# A nanobody against a gamma-butyrobetaine hydroxylase-like domain

The target was a gamma-butyrobetaine hydroxylase-like N-terminal domain-containing protein from Ignavibacteria, possibly represented here by just one domain. Its site comprised two strand regions with neighbouring loops, mixing aliphatic and charged side chains.

Target sequence: MLPITIKVKEGKFLFVEWDDKTTNAIKLKNLRHFCPCASCKSDREQYSKSYIPIFNDDQVTLSDIEVIGHYAVKIIWKDGHAAGIYEFGFLKQLSDKNQK

Starting nanobody, 123 residues: QVQLQESGGGLVQAGGSLRVSCAASGRTSGIAVVAWFRQAPGKEREFLAAMILERVEKYGDSVRGRFTISRDYAKNSVDLQLDGLRPEDTAVYYCAARNSLLDVDEAERYDYWGQGTQVTVSS

Computed backbone of the complex, before any changes:
Amino acid sequence: MLPITIKVKEGKFLFVEWDDKTTNAIKLKNLRHFCPCASCKSDREQYSKSYIPIFNDDQVTLSDIEVIGHYAVKIIWKDGHAAGIYEFGFLKQLSDKNQK
Amino acid sequence: QVQLQESGGGLVQAGGSLRVSCAASGRTSGIAVVAWFRQAPGKEREFLAAMILERVEKYGDSVRGRFTISRDYAKNSVDLQLDGLRPEDTAVYYCAARNSLLDVDEAERYDYWGQGTQVTVSS
């Protein structure tokens, strides 16, 4: 399953259209919170009981999305964070979960 | 760097067809999207179509049904078939490429551009 359209909507959502014509929206806050890089994973695991992330605007503003091979994207945030490699399957799962 | 070269433009009568081709050379392993745009005199560049990850096609919102993007593996090119051409299709047709899926229909997002190929449709 491959993404064919990625856009930022309302400054809050990453809109993804997939090659099967399904569409999803992911809150940028959730995209950042669930960044799969080692540092972000460690933060979530270390503080998961009592931790509620507070992001400034630059931490949840997208600068770019680079393709990694044919299986993932690297998301580049305005604050300079760019360590997260989001496999397409993970990106799809994240959009399904975060519809609530 | 990446170099893009368009070919296949020319003069054609209304109702005719042309095939324009985009060949990429240089460090092409980082290309995720190859797109076609056009620009008529005095107009902004208009998104026509994109080939995404070498296999997925996206077309501009305009419902023309006349243009088809494809990959030519023998020529290692991304082609745009222009059918049912009209005088208003007269423009310079540009190939562009990038390694990002964000806003693939927005010309300002592309760093690599070809020189353009002129398509002129006579009435």
């Amino acid at each position: 399953m491959l993404p064919i359209t990625i856009k930022v909507k309302e400054g809050k959502f990453l809109f993804v259209e997939w090659d099967d014509k399904t569409t999803n929206a992911i809150k940028l806050k959730n995209l950042r919170h669930f960044c799969p890089c080692a540092s972000c994973k460690s933060d979530r695991e270390q503080y998961s009981k009592s931790y509620i992330p507070i992001f400034n605007d630059d931490q949840v503003t997208l600068s770019d999305i680079e393709v990694i091979g044919h299986y993932a994207v690297k998301i580049i945030w305005k604050d300079g964070h760019a360590a997260g490699i989001y496999e397409f399957g993970f990106l799809k799962q994240l959009s399904d979960k975060n519809q609530k | 760097q990446v170099q893009l070269q368009e070919s296949g433009g020319g003069l054609v009568q209304a109702g005719g067809s042309l095939r324009v081709s985009c060949a990429a050379s240089g460090r092409t392993s980082g290309i995720a999207v190859v797109a076609w745009f056009r620009q008529a005199p005095g107009k902004e560049r208009e998104f026509l179509a994109a080939m995404i990850l070498e296999r997925v096609e996206k077309y501009g919102d305009s419902v023309r049904g006349r243009f088809t993007i494809s990959r030519d593996y023998a020529k290692n090119s991304v082609d745009l078939q222009l059918d049912g051409l009209r005088p208003e299709d007269t423009a310079v047709y540009y190939c562009a490429a990038r390694n990002s899926l964000l806003d693939v229909d927005e010309a300002e997002r592309y760093d690599y551009w070809g020189q353009g190929t002129q398509v002129t449709v006579s009435s």

Numbering ran sequentially along each chain, without an antibody scheme. All structures and outcomes were computed, so every statement about binding was a prediction rather than a measurement.

Of the nanobody's binding loops, CDR1 initially touched target Val67, CDR2 covered target Leu2 and Ile4, and CDR3 reached from target Ile6 and Lys7 across to target Asp64 and Val67. Each trial edited the best nanobody so far, called the parent.

## CDR2 and its CDR3 partners

Trial 1, p.Glu54Asp/p.Ser100Ile, came out far behind in the prediction. In CDR2, Glu54 had only grazed target His70, whereas CDR3 Ser100 had hydrogen-bonded to target Asp64 and the Ile65 backbone. The variant could not be placed reliably. Losing the hydroxyl may have mattered, but neither edit was tested alone.

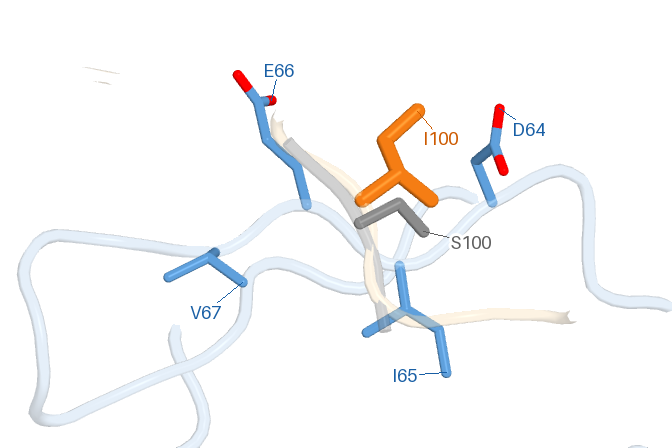
Binder p.Ser100Ile beside target Asp64 to Val67, with the old side chain gray, the new one orange and target residues blue. The close-ups each come from a single predicted structure, whose polar contacts are dashed; the text follows the consensus of the predictions, so the two can differ.

Trial 2, p.Glu57Ile, was predicted to be neutral and was not kept. Neither side chain at this CDR2 position made steady contact with the target, probably explaining the indifference to charge.

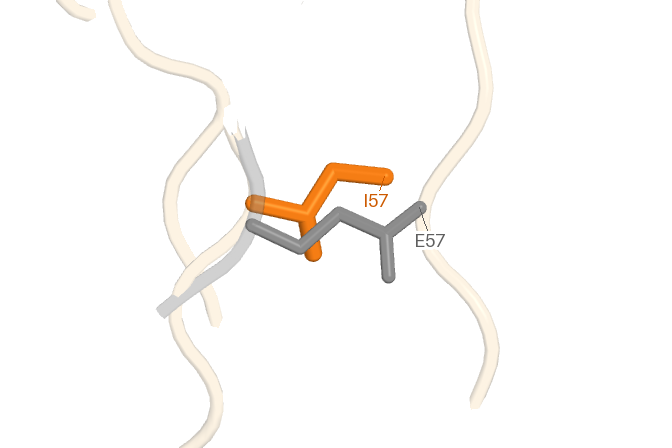
Binder p.Glu57Ile, with no target residue near enough to draw.

In trial 3, p.Arg55Ile/p.Arg109Gln ranked far worse. CDR2 Arg55 had rested against target Leu2, and CDR3 Arg109 had brushed target Ser63. No dependable complex emerged, which those modest contacts did not readily explain.

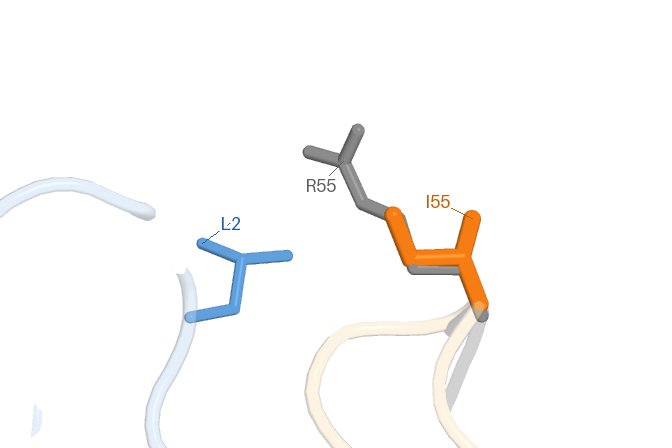
Binder p.Arg55Ile beside target Leu2.

## CDR3 across the target strands

With p.Leu102Phe in trial 4, predicted binding was much weaker. Binder Leu102 had nestled against target Ile6 and Lys7, and the variant had no convincing placement. Since both side chains are hydrophobic, the ring's bulk or shape was the likely obstacle.

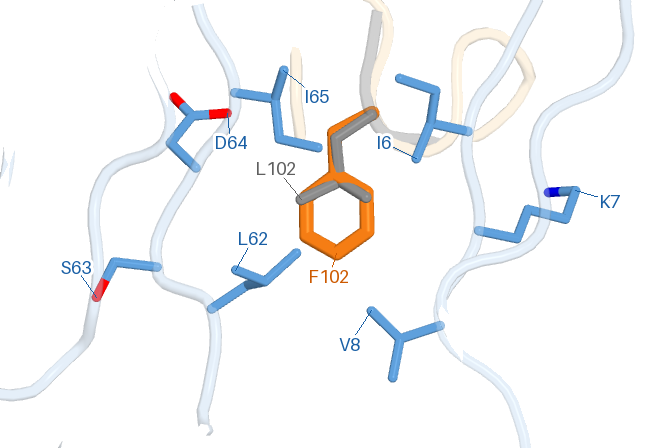
Binder p.Leu102Phe among target Ile6 to Val8 and Leu62 to Ile65.

Trial 5, p.Leu102Phe/p.Glu106Trp, also fell far behind in the prediction. Tryptophan removed the charge with which binder Glu106 had paired with target Lys7, and docking was again uncertain. Phenylalanine alone had already done as much, so tryptophan's own cost remained unknown.

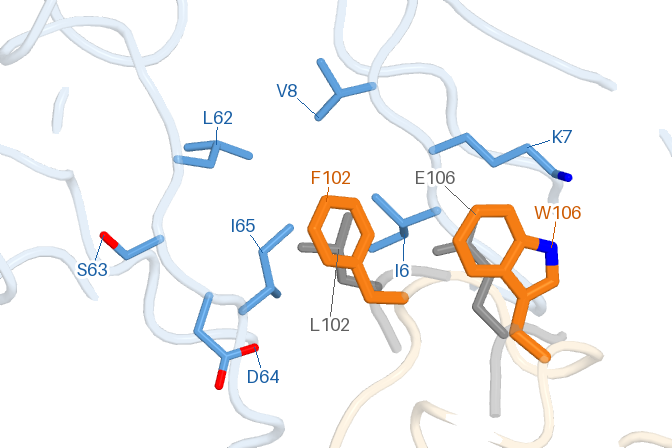
Binder p.Leu102Phe/p.Glu106Trp near target Ile6, Lys7 and Asp64.

Trial 6, p.Glu54Arg/p.Ser100Arg, ranked better and became the parent. Binder position 54 still only skimmed target His70. Binder Arg100 traded serine's hydrogen bonds for packing along target Asp64, Ile65 and Glu66, plus a salt bridge to Asp64. Nearby, binder Leu101 and Arg109 gained hydrogen bonds to the backbones of target Ile65 and Ser63, respectively. A long, positive side chain plausibly suited this acidic strand, although the credit belonged to the pair.

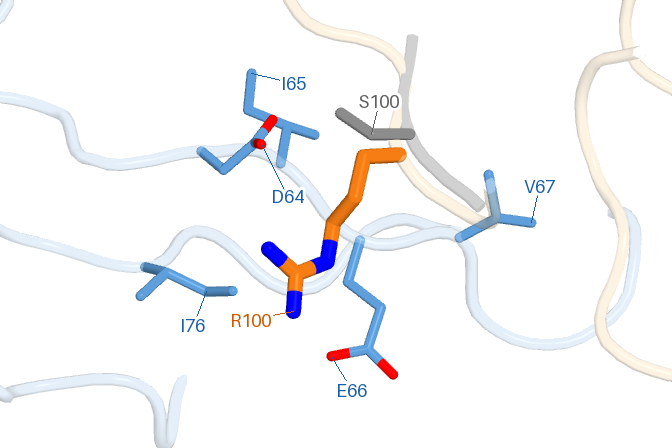
Binder p.Ser100Arg beside target Asp64 to Val67 and Ile76.

Trial 7, p.Arg109Ala, was predicted to be strongly deleterious. Binder Arg109 had engaged the target's Ser63 backbone and Asp64 carboxylate. A methyl group can do neither, which may explain why no reliable complex was found.

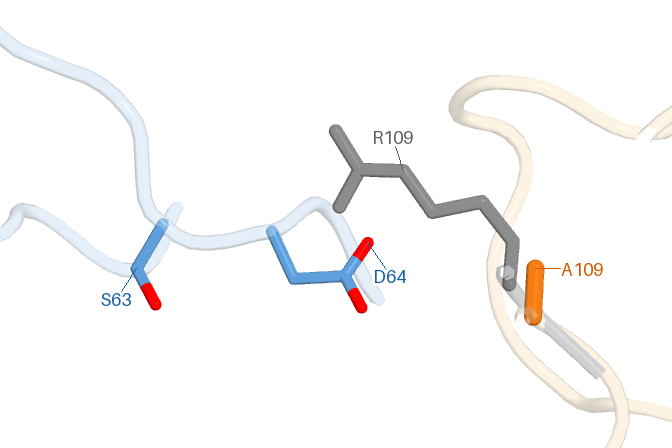
Binder p.Arg109Ala near target Ser63 and Asp64.

In trial 8, p.Arg98Pro/p.Asp103Asn ranked far worse. Binder position 98 lost its salt bridge to target Asp64. Binder Asn103 kept the backbone hydrogen bond to target Ile6 but merely leaned on Lys7, where aspartate had formed a salt bridge. Binder Glu106 lost its bridge to that lysine too. Lost charge pairing or proline's rigid backbone could have been responsible.

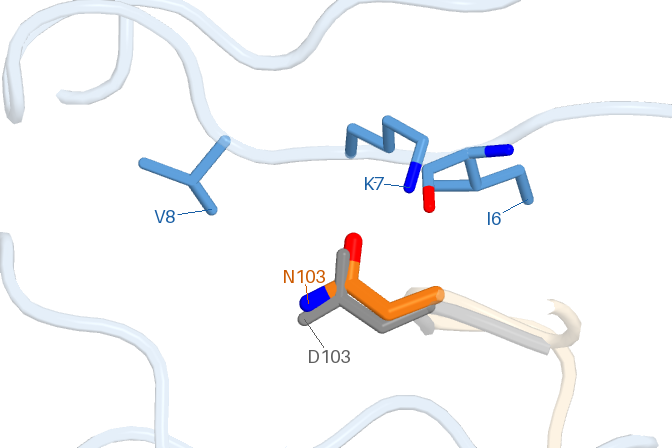
Binder p.Asp103Asn beside target Ile6, Lys7 and Val8.

## Around the target's N-terminal strand

Predicted binding was weaker after p.Lys58Ser in trial 9. CDR2 Lys58 had lain against target Ile4 and hydrogen-bonded to Thr5. Serine scarcely reached either, suggesting that length mattered, and the bridge from binder Glu106 to target Lys7 also disappeared.

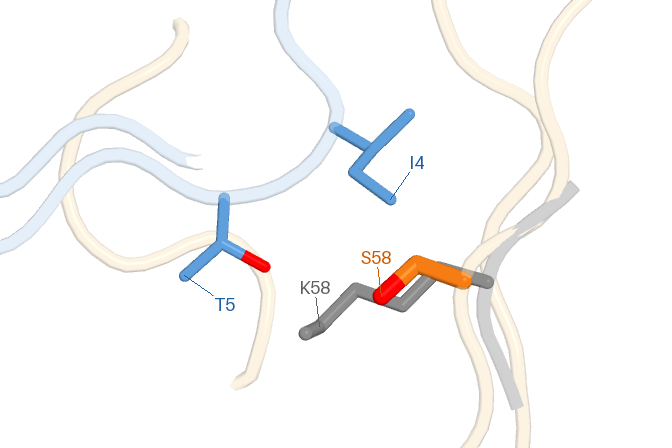
Binder p.Lys58Ser near target Ile4 and Thr5.

Trial 10, p.Ile52Met, ranked about level with the parent, which was retained. CDR2 Ile52 had packed against target Ile4, while methionine only brushed Ile4 and Ile6. The nanobody shifted, moving its Leu53 from target Val67 onto Ile4, Thr5 and Ile6, perhaps offsetting the loss.

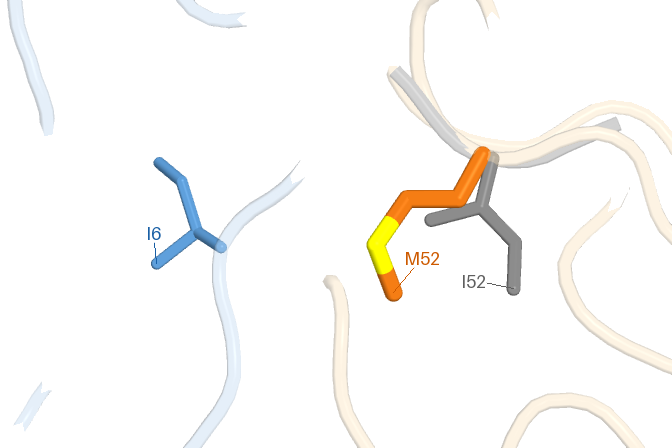
Binder p.Ile52Met near target Ile6, with the old binder overlaid on the new pose.

In trial 11, p.Asp103Asn came out ahead in the prediction and was carried forward. Binder Asp103 had held the target's Ile6 backbone and Lys7 charge, but the neutral amide instead hydrogen-bonded to the target's Ser63 backbone. Asparagine can donate a side-chain hydrogen bond, which may have favoured this arrangement. The nanobody moved, setting its Ser29 against target His70 and its Leu53 against target Ile4 and Thr5. This result also implicated the proline edit in trial 8.

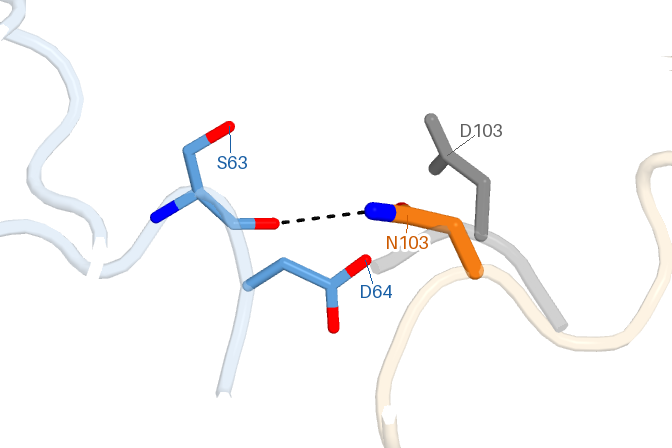
Binder p.Asp103Asn near target Ser63 and Asp64, with the old binder overlaid on the new pose.

## Aliphatic contacts and the acidic strand

Trial 12, p.Leu53Tyr/p.Asn99Asp, ranked far worse. Binder Leu53 had covered target Ile4 to Ile6, whereas the larger tyrosine sat toward Leu2, Pro3 and Ile4 in a shifted complex. Binder Asp99 lost asparagine's backbone hydrogen bond to target Val67 and put negative charge near target Glu66. Both bulk and repulsion were plausible causes.

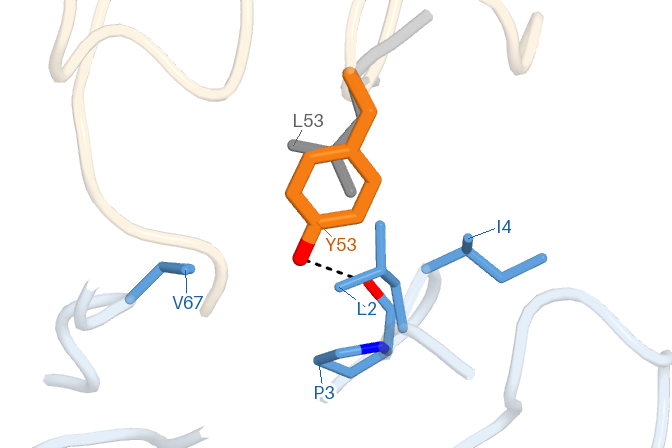
Binder p.Leu53Tyr near target Leu2, Pro3, Ile4 and Val67, with the old binder overlaid on the new pose.

For p.Ile52Leu/p.Leu101Asn in trial 13, predicted binding was much weaker. Binder position 52 grazed target Ile4 either way. Binder Leu101 had fitted against target Ile6, Ile65 and Val67; asparagine made hydrogen bonds but kept only the Val67 packing as the nanobody shifted. A polar amide probably suited this greasy patch poorly, though it was not tested alone.

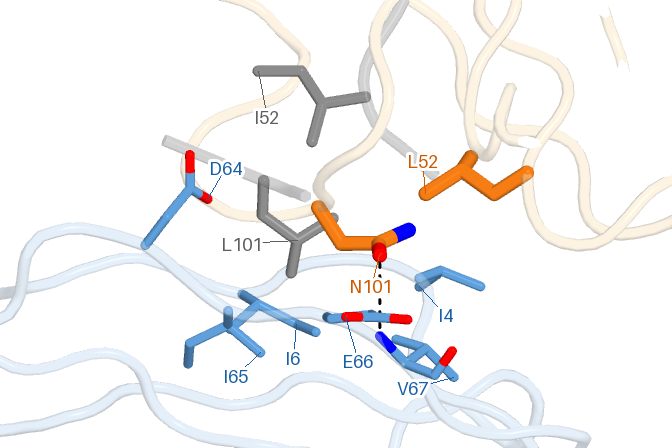
Binder p.Ile52Leu/p.Leu101Asn near target Ile4, Ile6, Ile65 and Val67.

Trial 14, p.Arg100Lys, left predicted binding essentially unchanged, and arginine stayed. Lysine preserved the packing against target Asp64, Ile65, Glu66 and Ile76. It lacked the salt bridge that arginine by then made to target Glu66, but binder Asn99 gained a hydrogen bond there. Either long, basic side chain apparently served.

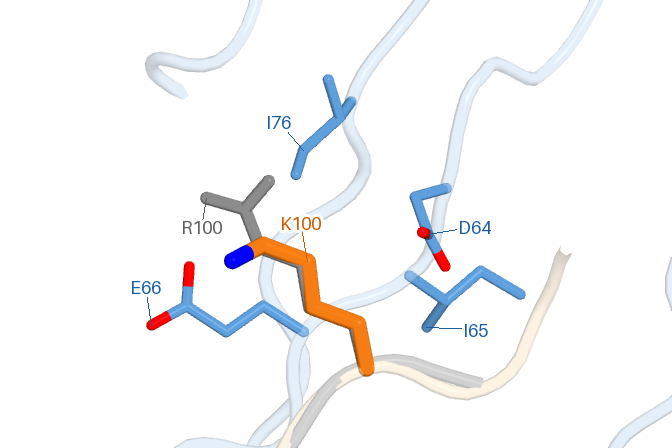
Binder p.Arg100Lys beside target Asp64, Ile65, Glu66 and Ile76.

In trial 15, p.Arg98Thr/p.Asn99Gly was predicted to be highly deleterious. Threonine gave up the salt bridge to target Asp64. Glycine kept the backbone hydrogen bond to target Val67 but lost the packing against Glu66, and the nanobody moved. As in trial 8, removing binder Arg98 was a suspect, though glycine's flexibility could also have contributed.

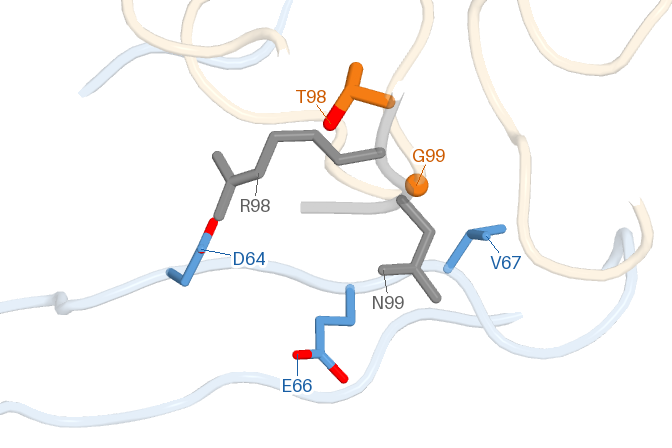
Binder p.Arg98Thr/p.Asn99Gly near target Asp64, Glu66 and Val67.

## CDR2 and the contacts at target Val67

Trial 16, p.Arg54Gly/p.Glu57Lys, landed far behind in the prediction. In this parent, binder Arg54 had packed against target Ile4 and paired with its backbone. Glycine made no lasting contact in the rearranged complex, while binder position 57 gained only a glancing touch on that isoleucine. Glycine may have loosened the loop.

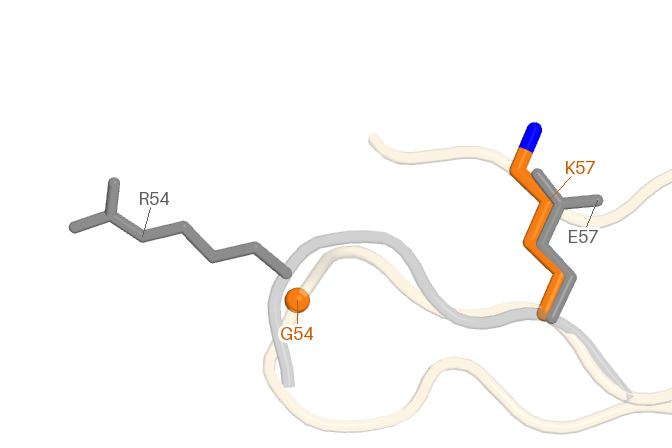
Binder p.Arg54Gly/p.Glu57Lys, with the old binder overlaid on the new pose and no target residue near enough to draw.

Trial 17, p.Arg55Leu/p.Asn99Ile, ranked much worse. Binder Arg55 had formed a salt bridge with target Glu17, and binder Asn99 had engaged target Glu66 and Val67. No trustworthy placement remained, possibly because hydrophobic replacements suited these acidic neighbours poorly.

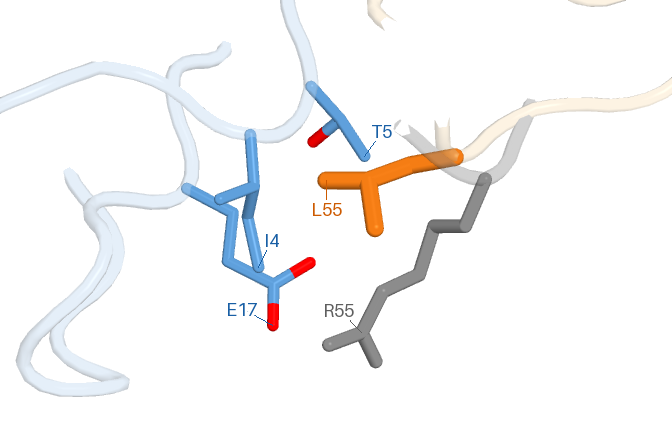
Binder p.Arg55Leu near target Ile4, Thr5 and Glu17, with the variant overlaid on the parent's pose.

In trial 18, p.Ala32Leu/p.Ile52Asp made predicted binding far weaker. CDR1 Ala32 had sat against target Val67, and CDR2 Ile52 had lightly touched target Ile4. The complex could not be modelled confidently. Crowding by leucine or a charge beside a hydrophobic surface might have explained this.

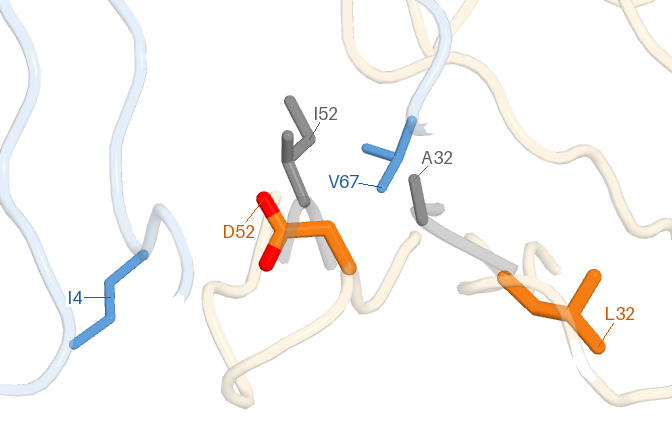
Binder p.Ala32Leu/p.Ile52Asp near target Ile4 and Val67.

## The whole interface

The best design came from trial 11, carried p.Glu54Arg/p.Ser100Arg/p.Asp103Asn, and ranked far better than the start, with a confidently predicted interface.

Final sequence: QVQLQESGGGLVQAGGSLRVSCAASGRTSGIAVVAWFRQAPGKEREFLAAMILRRVEKYGDSVRGRFTISRDYAKNSVDLQLDGLRPEDTAVYYCAARNRLLNVDEAERYDYWGQGTQVTVSS

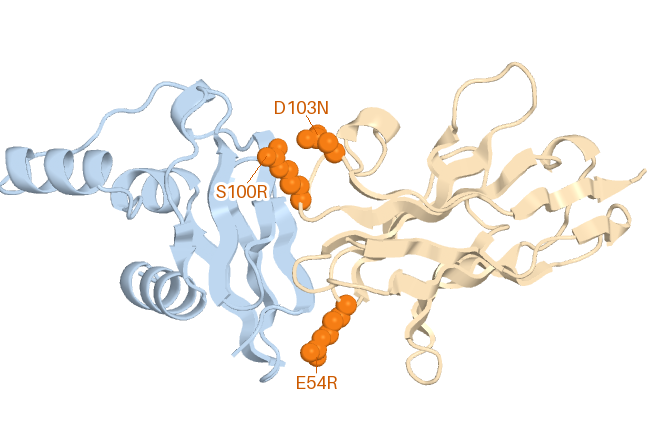
The final complex, with the target pale blue, the binder pale orange and side chains that differ from the start as orange spheres.

The predictions favoured a CDR3 laid along target Ser63 to Val67. On the binder, that meant Arg98 and a long, basic residue at 100 facing the acids, neutral Asn99 and Asn103 bonding to target backbone, and Leu101 on the aliphatic patch. Binder Leu53, Arg54 and Val56 lined the N-terminal strand, binder Arg55 met target Glu17, and the small binder residues Ser29 and Ala32 touched target His70 and Val67.

Single edits in earlier parents argued against phenylalanine at binder position 102 and against shortening binder Lys58 or Arg109. Paired edits cautioned, less conclusively, against removing binder Arg55 or Arg98, placing acids at 52 or 99, enlarging 32 or 53, putting glycine at 54, or making 101 polar.